# Swapping side chains on a nanobody against Tad2

The target is a Thoeris anti-defense Tad2 family protein from Limosilactobacillus. Its site combines a loop, where a tryptophan sits among charged residues, with neighbouring strands bearing leucines and further charges.

Target sequence: MKISEAIEKAEKAGTNRGIRQTTKWEDLRIVPTDTDKCCLVYEGDKLLSSRWNPKKEDLVADDWTLA

Starting nanobody: DVQLVESGGGLVQAGGSLRVSCAASGRTSSDIFTGWFRQAPGKEREFVAAIRLEDGRTYYADSVKGRFTISRDSAKNTVYLQMNSLKPEDTAVYYCAASPSEAFSKDEFEKNSNYWGQGTQVTVSS

Predicted complex (target, then binder):
């Protein structure tokens, strides 16, 4: 699914785990926020970055799903 | 410059085990990922396993999960691939690869890898 649909579905699910791409590492996930924390990057439960820096190909991809 | 030398390949019977090694020489402190790809005759090169050198996190192709283990000896600048429960379909030339860049997928790791070994043959007989 597209990134925007994945975000909406992940928020509705209420798990706070965010979204992932099926073509990326299995435990890699993005947690979008509406706050100054921006989008968080995790591997499993380890915070890798508080600044997700996507490529254009990630933004337009159709490989997004719930983490 | 970094040079990668694989060793430990050979002939083994199905169900057996083998450990291949990737020794790095030169400036290895700039590398972020090291790992293994394999290529069987007539097939595309495929990802096997990788390790992030900073924190030791490991990544595996689905076809080898539970059977193969990648590990690192930082004192020797060497990465190992322990291959257990080997199957005939594991027969391939195994290539060591190293990347100075972060990668978030096997395809990025392959694309970002600028150092490759010559390969070591692993043959699994039935």
């Amino acid at each position: 699914m597209k990134i925007s649909e994945a975000i909406e579905k992940a928020e509705k699910a209420g798990t706070n785990r965010g979204i992932r791409q099926t073509t990326k590492w299995e435990d890699l996930r993005i947690v979008p926020t509406d706050t100054d924390k921006c989008c968080l990057v995790y591997e499993g439960d380890k915070l890798l970055s508080s600044r997700w820096n996507p490529k254009k190909e990630d933004l337009v991809a159709d490989d997004w799903t719930l983490a | 410059d970094v040079q990668l030398v694989e060793s430990g390949g050979g002939l083994v019977q199905a169900g057996g085990s083998l450990r291949v090694s990737c020794a790095a020489s030169g400036r290895t402190s700039s590398d972020i990922f090291t790992g293994w790809f394999r290529q069987a005759p007539g097939k595309e090169r495929e990802f096997v396993a990788a390790i992030r050198l900073e924190d030791g996190r490991t990544y595996y192709a689905d076809s080898v999960k539970g059977r193969f283990t990648i590990s690192r000896d930082s004192a020797k600048n060497t990465v190992y691939l322990q291959m257990n429960s080997l199957k005939p379909e594991d027969t391939a030339v195994y290539y060591c690869a190293a990347s100075p860049s972060e990668a978030f997928s096997k395809d990025e790791f392959e694309k970002n890898s600028n150092y490759w070994g010559q390969g070591t043959q692993v043959t699994v007989s039935s």

All structures and binding effects here are computed, not measured. Numbering is sequential along each chain, and every swap is made in the nanobody's current lead, initially the starting design.

## Y59F+A103R+K106R

Q: All three positions contact target W25, A103 through a backbone hydrogen bond, and Y59 also hydrogen-bonds to target E43. What do these swaps do?

A: Predicted affinity falls sharply, and no reliable pose emerges. Losing the tyrosine hydroxyl or crowding the tryptophan with arginines could be responsible.

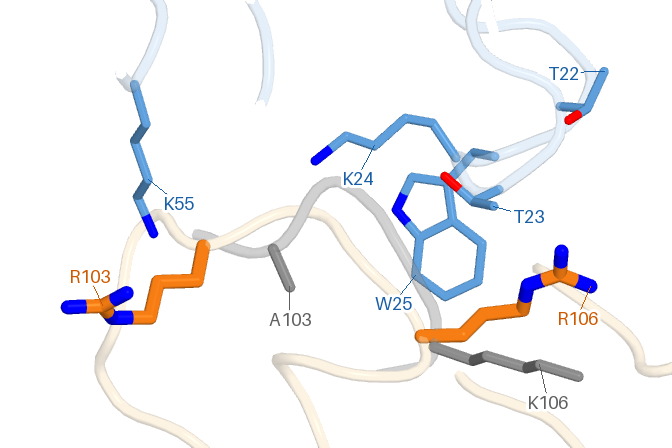
A103R+K106R overlaid on the earlier pose near target K24 and W25, with old side chains gray, new ones orange and target residues blue. Throughout, dashed lines are the polar contacts of just the one model drawn; the discussion ignores those that don't recur across predictions.

## D31L+F104E+N112K

Q: In CDR3, F104 rests against target L28 and pairs backbones with target W25, while D31 and N112 make no lasting contact. How does this trial fare?

A: Predicted affinity rises, making this the current lead. E104 keeps the old contacts and adds a salt bridge to target K24, the likeliest source of the gain, since L31 and K112 remain unengaged.

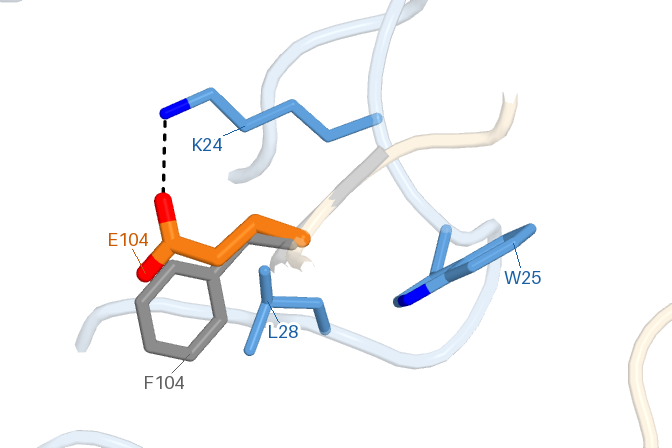
F104E beside target K24, W25 and L28.

## Y59I+S105Y

Q: Y59 in CDR2 lies against target W25 and E43, and S105 in CDR3 against target K24. What if both change?

A: The variant is expected to be a much weaker binder, with no dependable pose. Isoleucine cannot supply tyrosine's hydrogen bond, and a ring may not fit at 105.

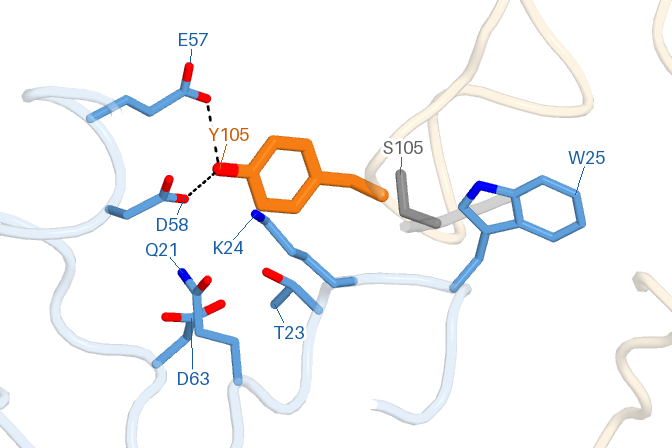
S105Y near target T23, K24 and W25.

## F33N+E104D+S105K

Q: F33 in CDR1 touches target W25, while E104 and S105 meet target K24. What follows from swapping them?

A: Predicted affinity falls steeply, and the pose is uncertain. The shorter aspartate may miss target K24, which the new lysine could also repel.

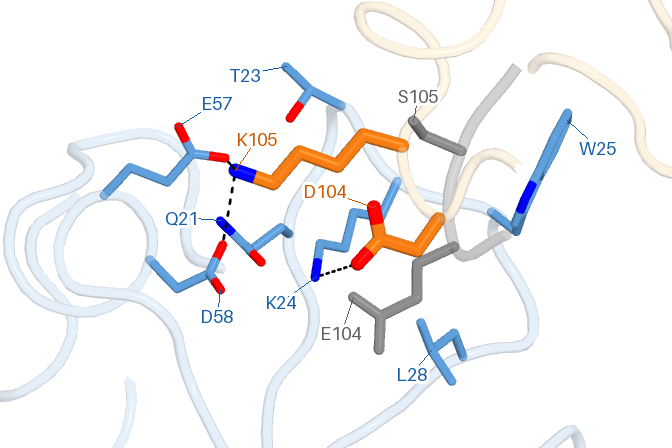
E104D+S105K near target K24, W25 and L28.

## R57L+A103H+F109P

Q: R57 in CDR2 forms salt bridges with target D27 and E43, while A103 and F109 in CDR3 contact target W25. What is the effect?

A: A far weaker binder is expected, without a trustworthy pose. Leucine cannot pair with acids, and proline may distort CDR3.

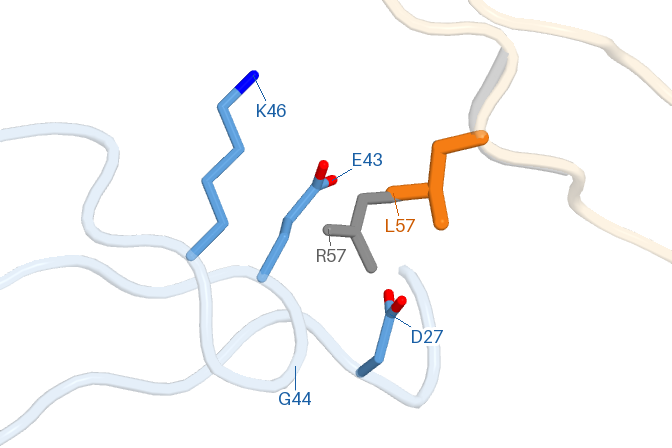
R57L overlaid on the earlier pose near target D27 and E43.

## F33I+K106F

Q: Both F33 and K106 lean on target W25. How do these hydrophobic replacements do?

A: Predicted affinity falls a long way, leaving the pose unresolved. Packing around the tryptophan may depend more on shape than on greasiness.

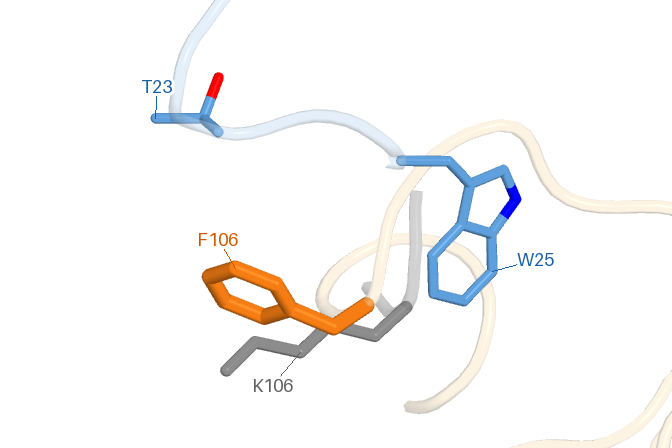
K106F beside target T23 and W25.

## R57S+Y59I+S105T

Q: R57 and Y59 together cover target W25, D27 and E43, and S105 touches target K24. Where does this trial land?

A: It is expected to be a much weaker binder and cannot be placed reliably. Stripping charge and a hydrogen-bonding ring from CDR2 is a plausible cause.

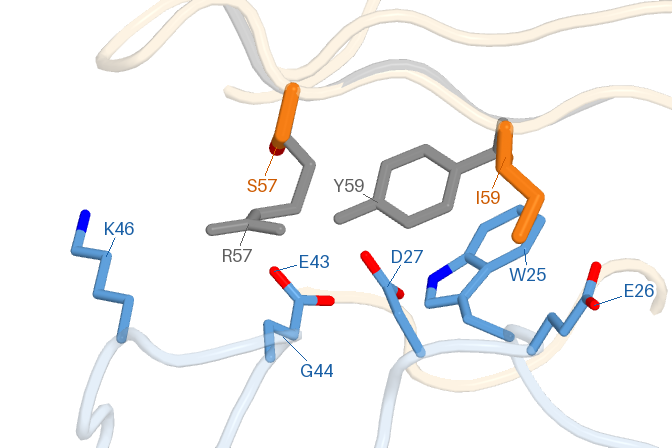
R57S+Y59I overlaid on the earlier pose near target W25, D27 and E43.

## R57F+S105Y

Q: R57 pairs with target D27 and E43, and S105 adjoins target K24. What happens with aromatic rings at both?

A: Predicted affinity falls heavily, with no clear pose. Phenylalanine forfeits the salt bridges, and tyrosine may crowd the target loop.

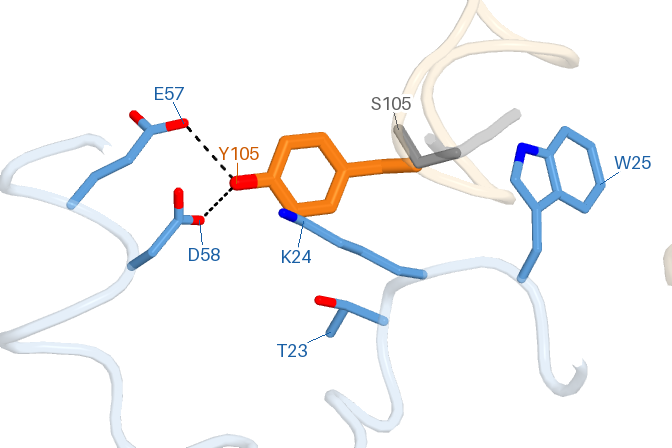
S105Y near target K24, E57 and D58.

## F33V+Y59P

Q: F33 and Y59 both touch target W25, and Y59 also reaches target E43. What do valine and proline bring?

A: The result is expected to be a far weaker binder, its placement uncertain. Proline may disturb the CDR2 backbone, and both smaller side chains offer less packing surface.

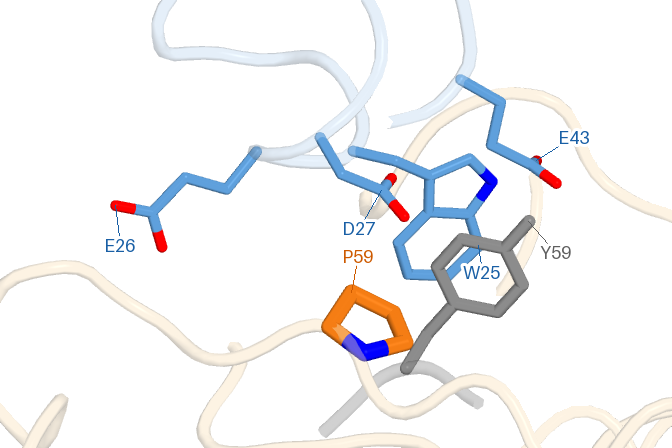
Y59P near target W25, D27 and E43.

## F33R+D55R+E102F

Q: F33 touches target W25, D55 in CDR2 pairs with target K46 but sits near acidic target E43, and E102 in CDR3 has no steady partner. What does this shift in charge do?

A: Predicted affinity rises, and the variant becomes the current lead. R33 still lies against target W25. R55 forms a salt bridge with target E43 and hydrogen-bonds to its backbone, though it also meets the like-charged target K46. F102 covers target L28 and L48.

Nearby, Y59 shifts from target E43 to D27, and R57 loses its salt bridge to target E43. Better charge matching and new hydrophobic packing may both contribute.

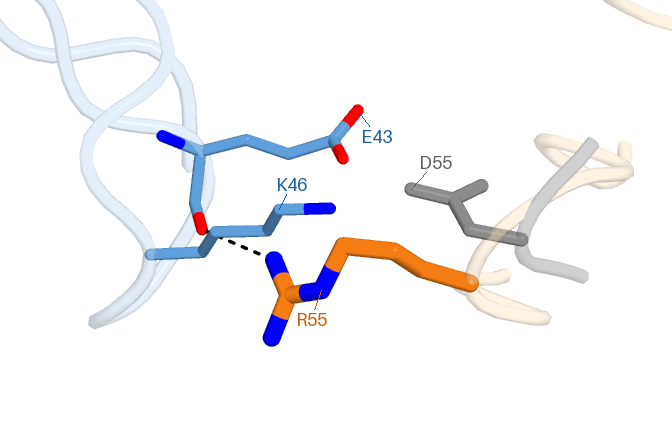
D55R beside target E43 and K46.

## I32D+A103V+F109L

Q: I32 in CDR1 has no regular contact, whereas A103 and F109 meet target W25. How does the design respond?

A: Predicted affinity is about unchanged, so the current lead stays. V103 and L109 preserve the tryptophan contacts, and D32 finds no partner. Binder A50 gains contact with target W25 while F102 leaves target L28, so small effects may cancel.

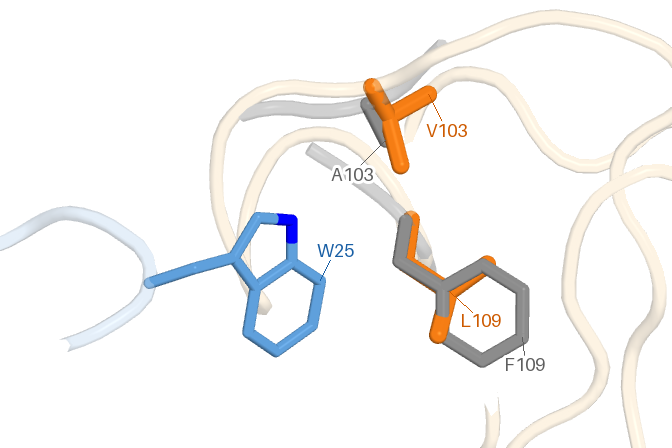
A103V+F109L beside target W25.

## P100T+A103V

Q: P100 in CDR3 makes no lasting contact, and A103 has its backbone hydrogen bond to target W25. What comes of this pairing?

A: It is expected to be a stronger binder and becomes the current lead. V103 keeps the bond, T100 has no steady partner, and K112 approaches the like-charged target K55. These contacts do not explain the gain.

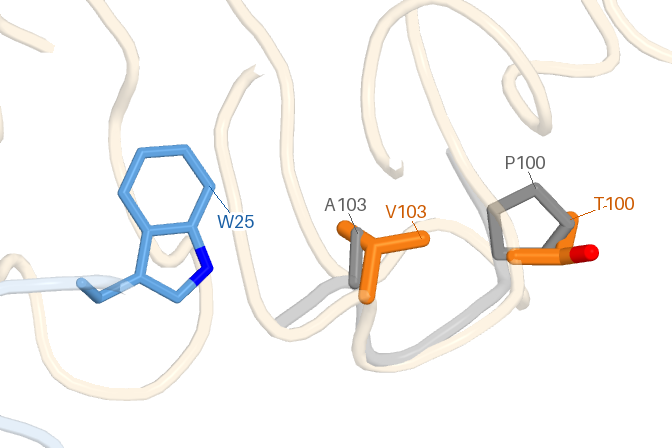
P100T+A103V with target W25.

## R52H+R57K+S105V

Q: In CDR2, R52 pairs with target E43 and R57 with target D27, while CDR3's S105 touches target K24. How do the replacements compare?

A: Predicted affinity falls sharply, and no pose is convincing. Histidine is mostly neutral, lysine may not reproduce arginine's geometry, and valine lacks serine's hydroxyl.

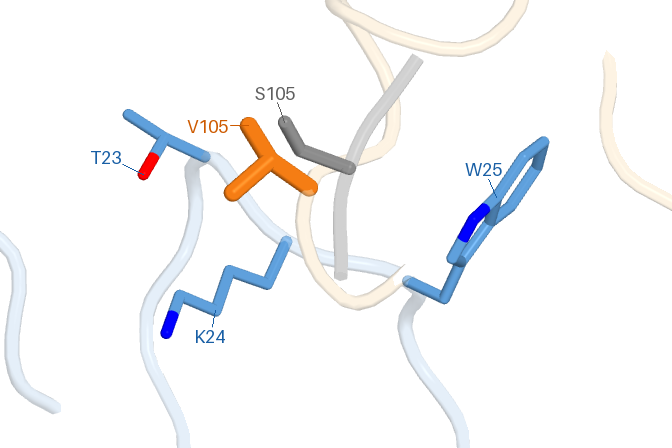
S105V near target T23, K24 and W25.

## R52N+Y59V+S105N

Q: R52 engages target E43, Y59 meets target W25 and D27, and S105 adjoins target K24. What results?

A: A much weaker binder is expected, with its pose in doubt. Removing the charge at 52 and the ring and hydroxyl at 59 probably loosens CDR2's hold.

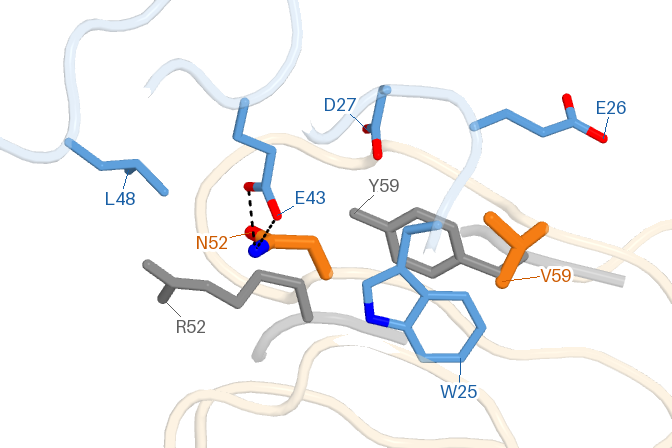
R52N+Y59V near target W25, D27 and E43.

## A50L+F102N+E108P

Q: A50 in CDR2 grazes target W25, while in CDR3 F102 covers target L28 and L48 and E108 brushes target K55. What changes?

A: Predicted affinity falls greatly, and the nanobody sits differently. L50 presses against target W25, but N102 and P108 make no stable contact. Lost leucine packing, added bulk or a bent CDR3 could each matter.

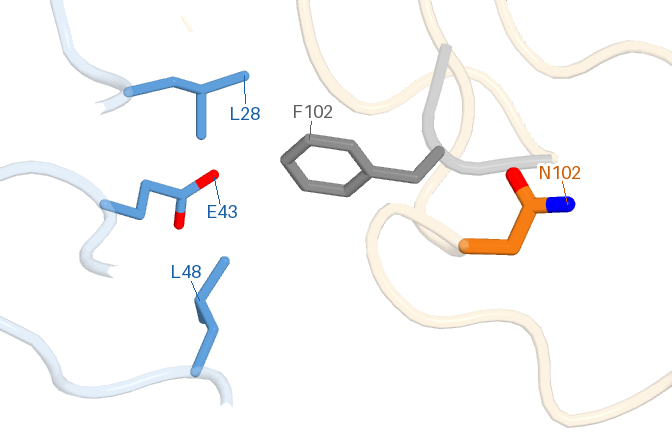
F102N near target L28, E43 and L48.

## I32D+E54S

Q: Neither I32 in CDR1 nor E54 in CDR2 consistently touches the target. What does swapping them do?

A: Predicted affinity rises, and both swaps enter the current lead. Neither new residue engages the target, although neighbouring R55 now also nestles against target E43. The benefit may be indirect, but the contacts leave its cause unclear.

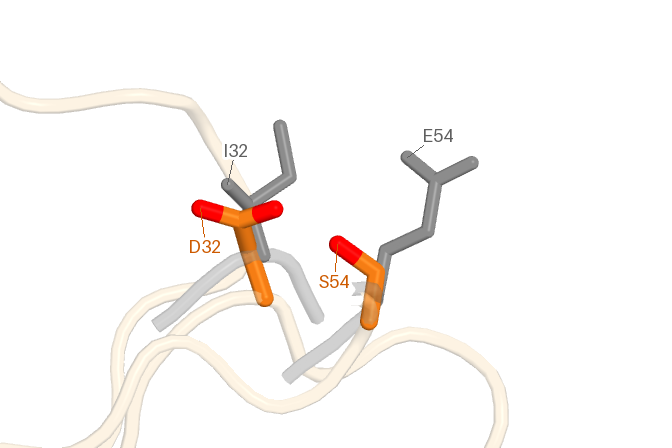
I32D+E54S, with no target residue close enough to draw.

## R55P+S105A+F109H

Q: R55 engages target E43 and K46, S105 touches target K24, and F109 lies against target W25. How does this combination do?

A: It is expected to be a far weaker binder, lacking a reliable pose. Proline cannot keep arginine's salt bridge, and the other swaps may disturb packing on the target loop.

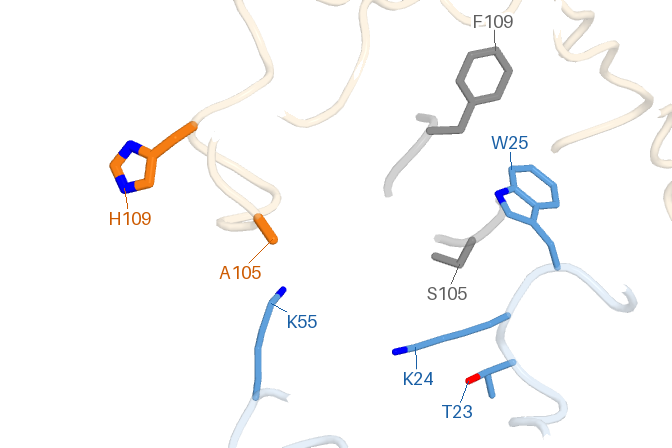
S105A+F109H overlaid on the earlier pose near target K24 and W25.

## The swaps carried forward

The best design is D31L+I32D+F33R+E54S+D55R+P100T+E102F+A103V+F104E+N112K. It is expected to be a much stronger binder than the start, and its interface is predicted with confidence.

Final sequence: DVQLVESGGGLVQAGGSLRVSCAASGRTSSLDRTGWFRQAPGKEREFVAAIRLSRGRTYYADSVKGRFTISRDSAKNTVYLQMNSLKPEDTAVYYCAASTSFVESKDEFEKKSNYWGQGTQVTVSS

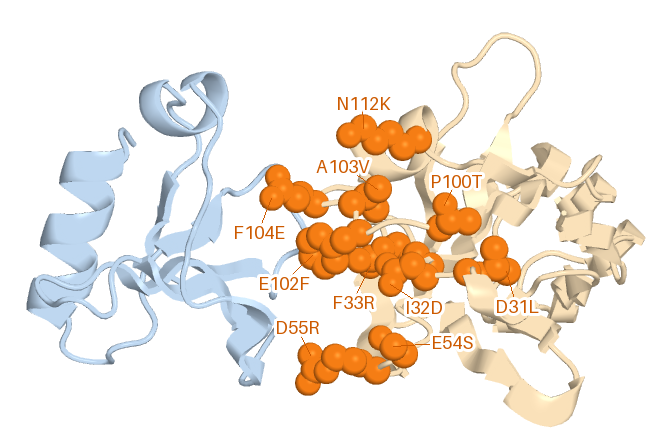
The final complex, with the target pale blue, the binder pale orange and side chains that differ from the start as orange spheres.

## What this target wants

The predictions favor surrounding target W25 with rings and long side chains, here binder R33, F47, Y59, K106 and F109, backed by backbone hydrogen bonds from positions 103 and 104. Rings are optional at 33 and 109, where arginine and leucine respectively keep the contact, and alanine or valine suits 103.

They also favor matched charges: binder R52 and R55 facing target E43, R57 facing target D27, K65 facing target E26, and E104 facing target K24. A hydrophobic ring at binder position 102 suits target L28 and L48.

The predictions argue against replacing binder R52, R57, Y59, K106 or the small S105, and against introducing prolines around the interface. Every trial that does so loses much predicted affinity, although the swaps always come in groups, so none can be blamed alone.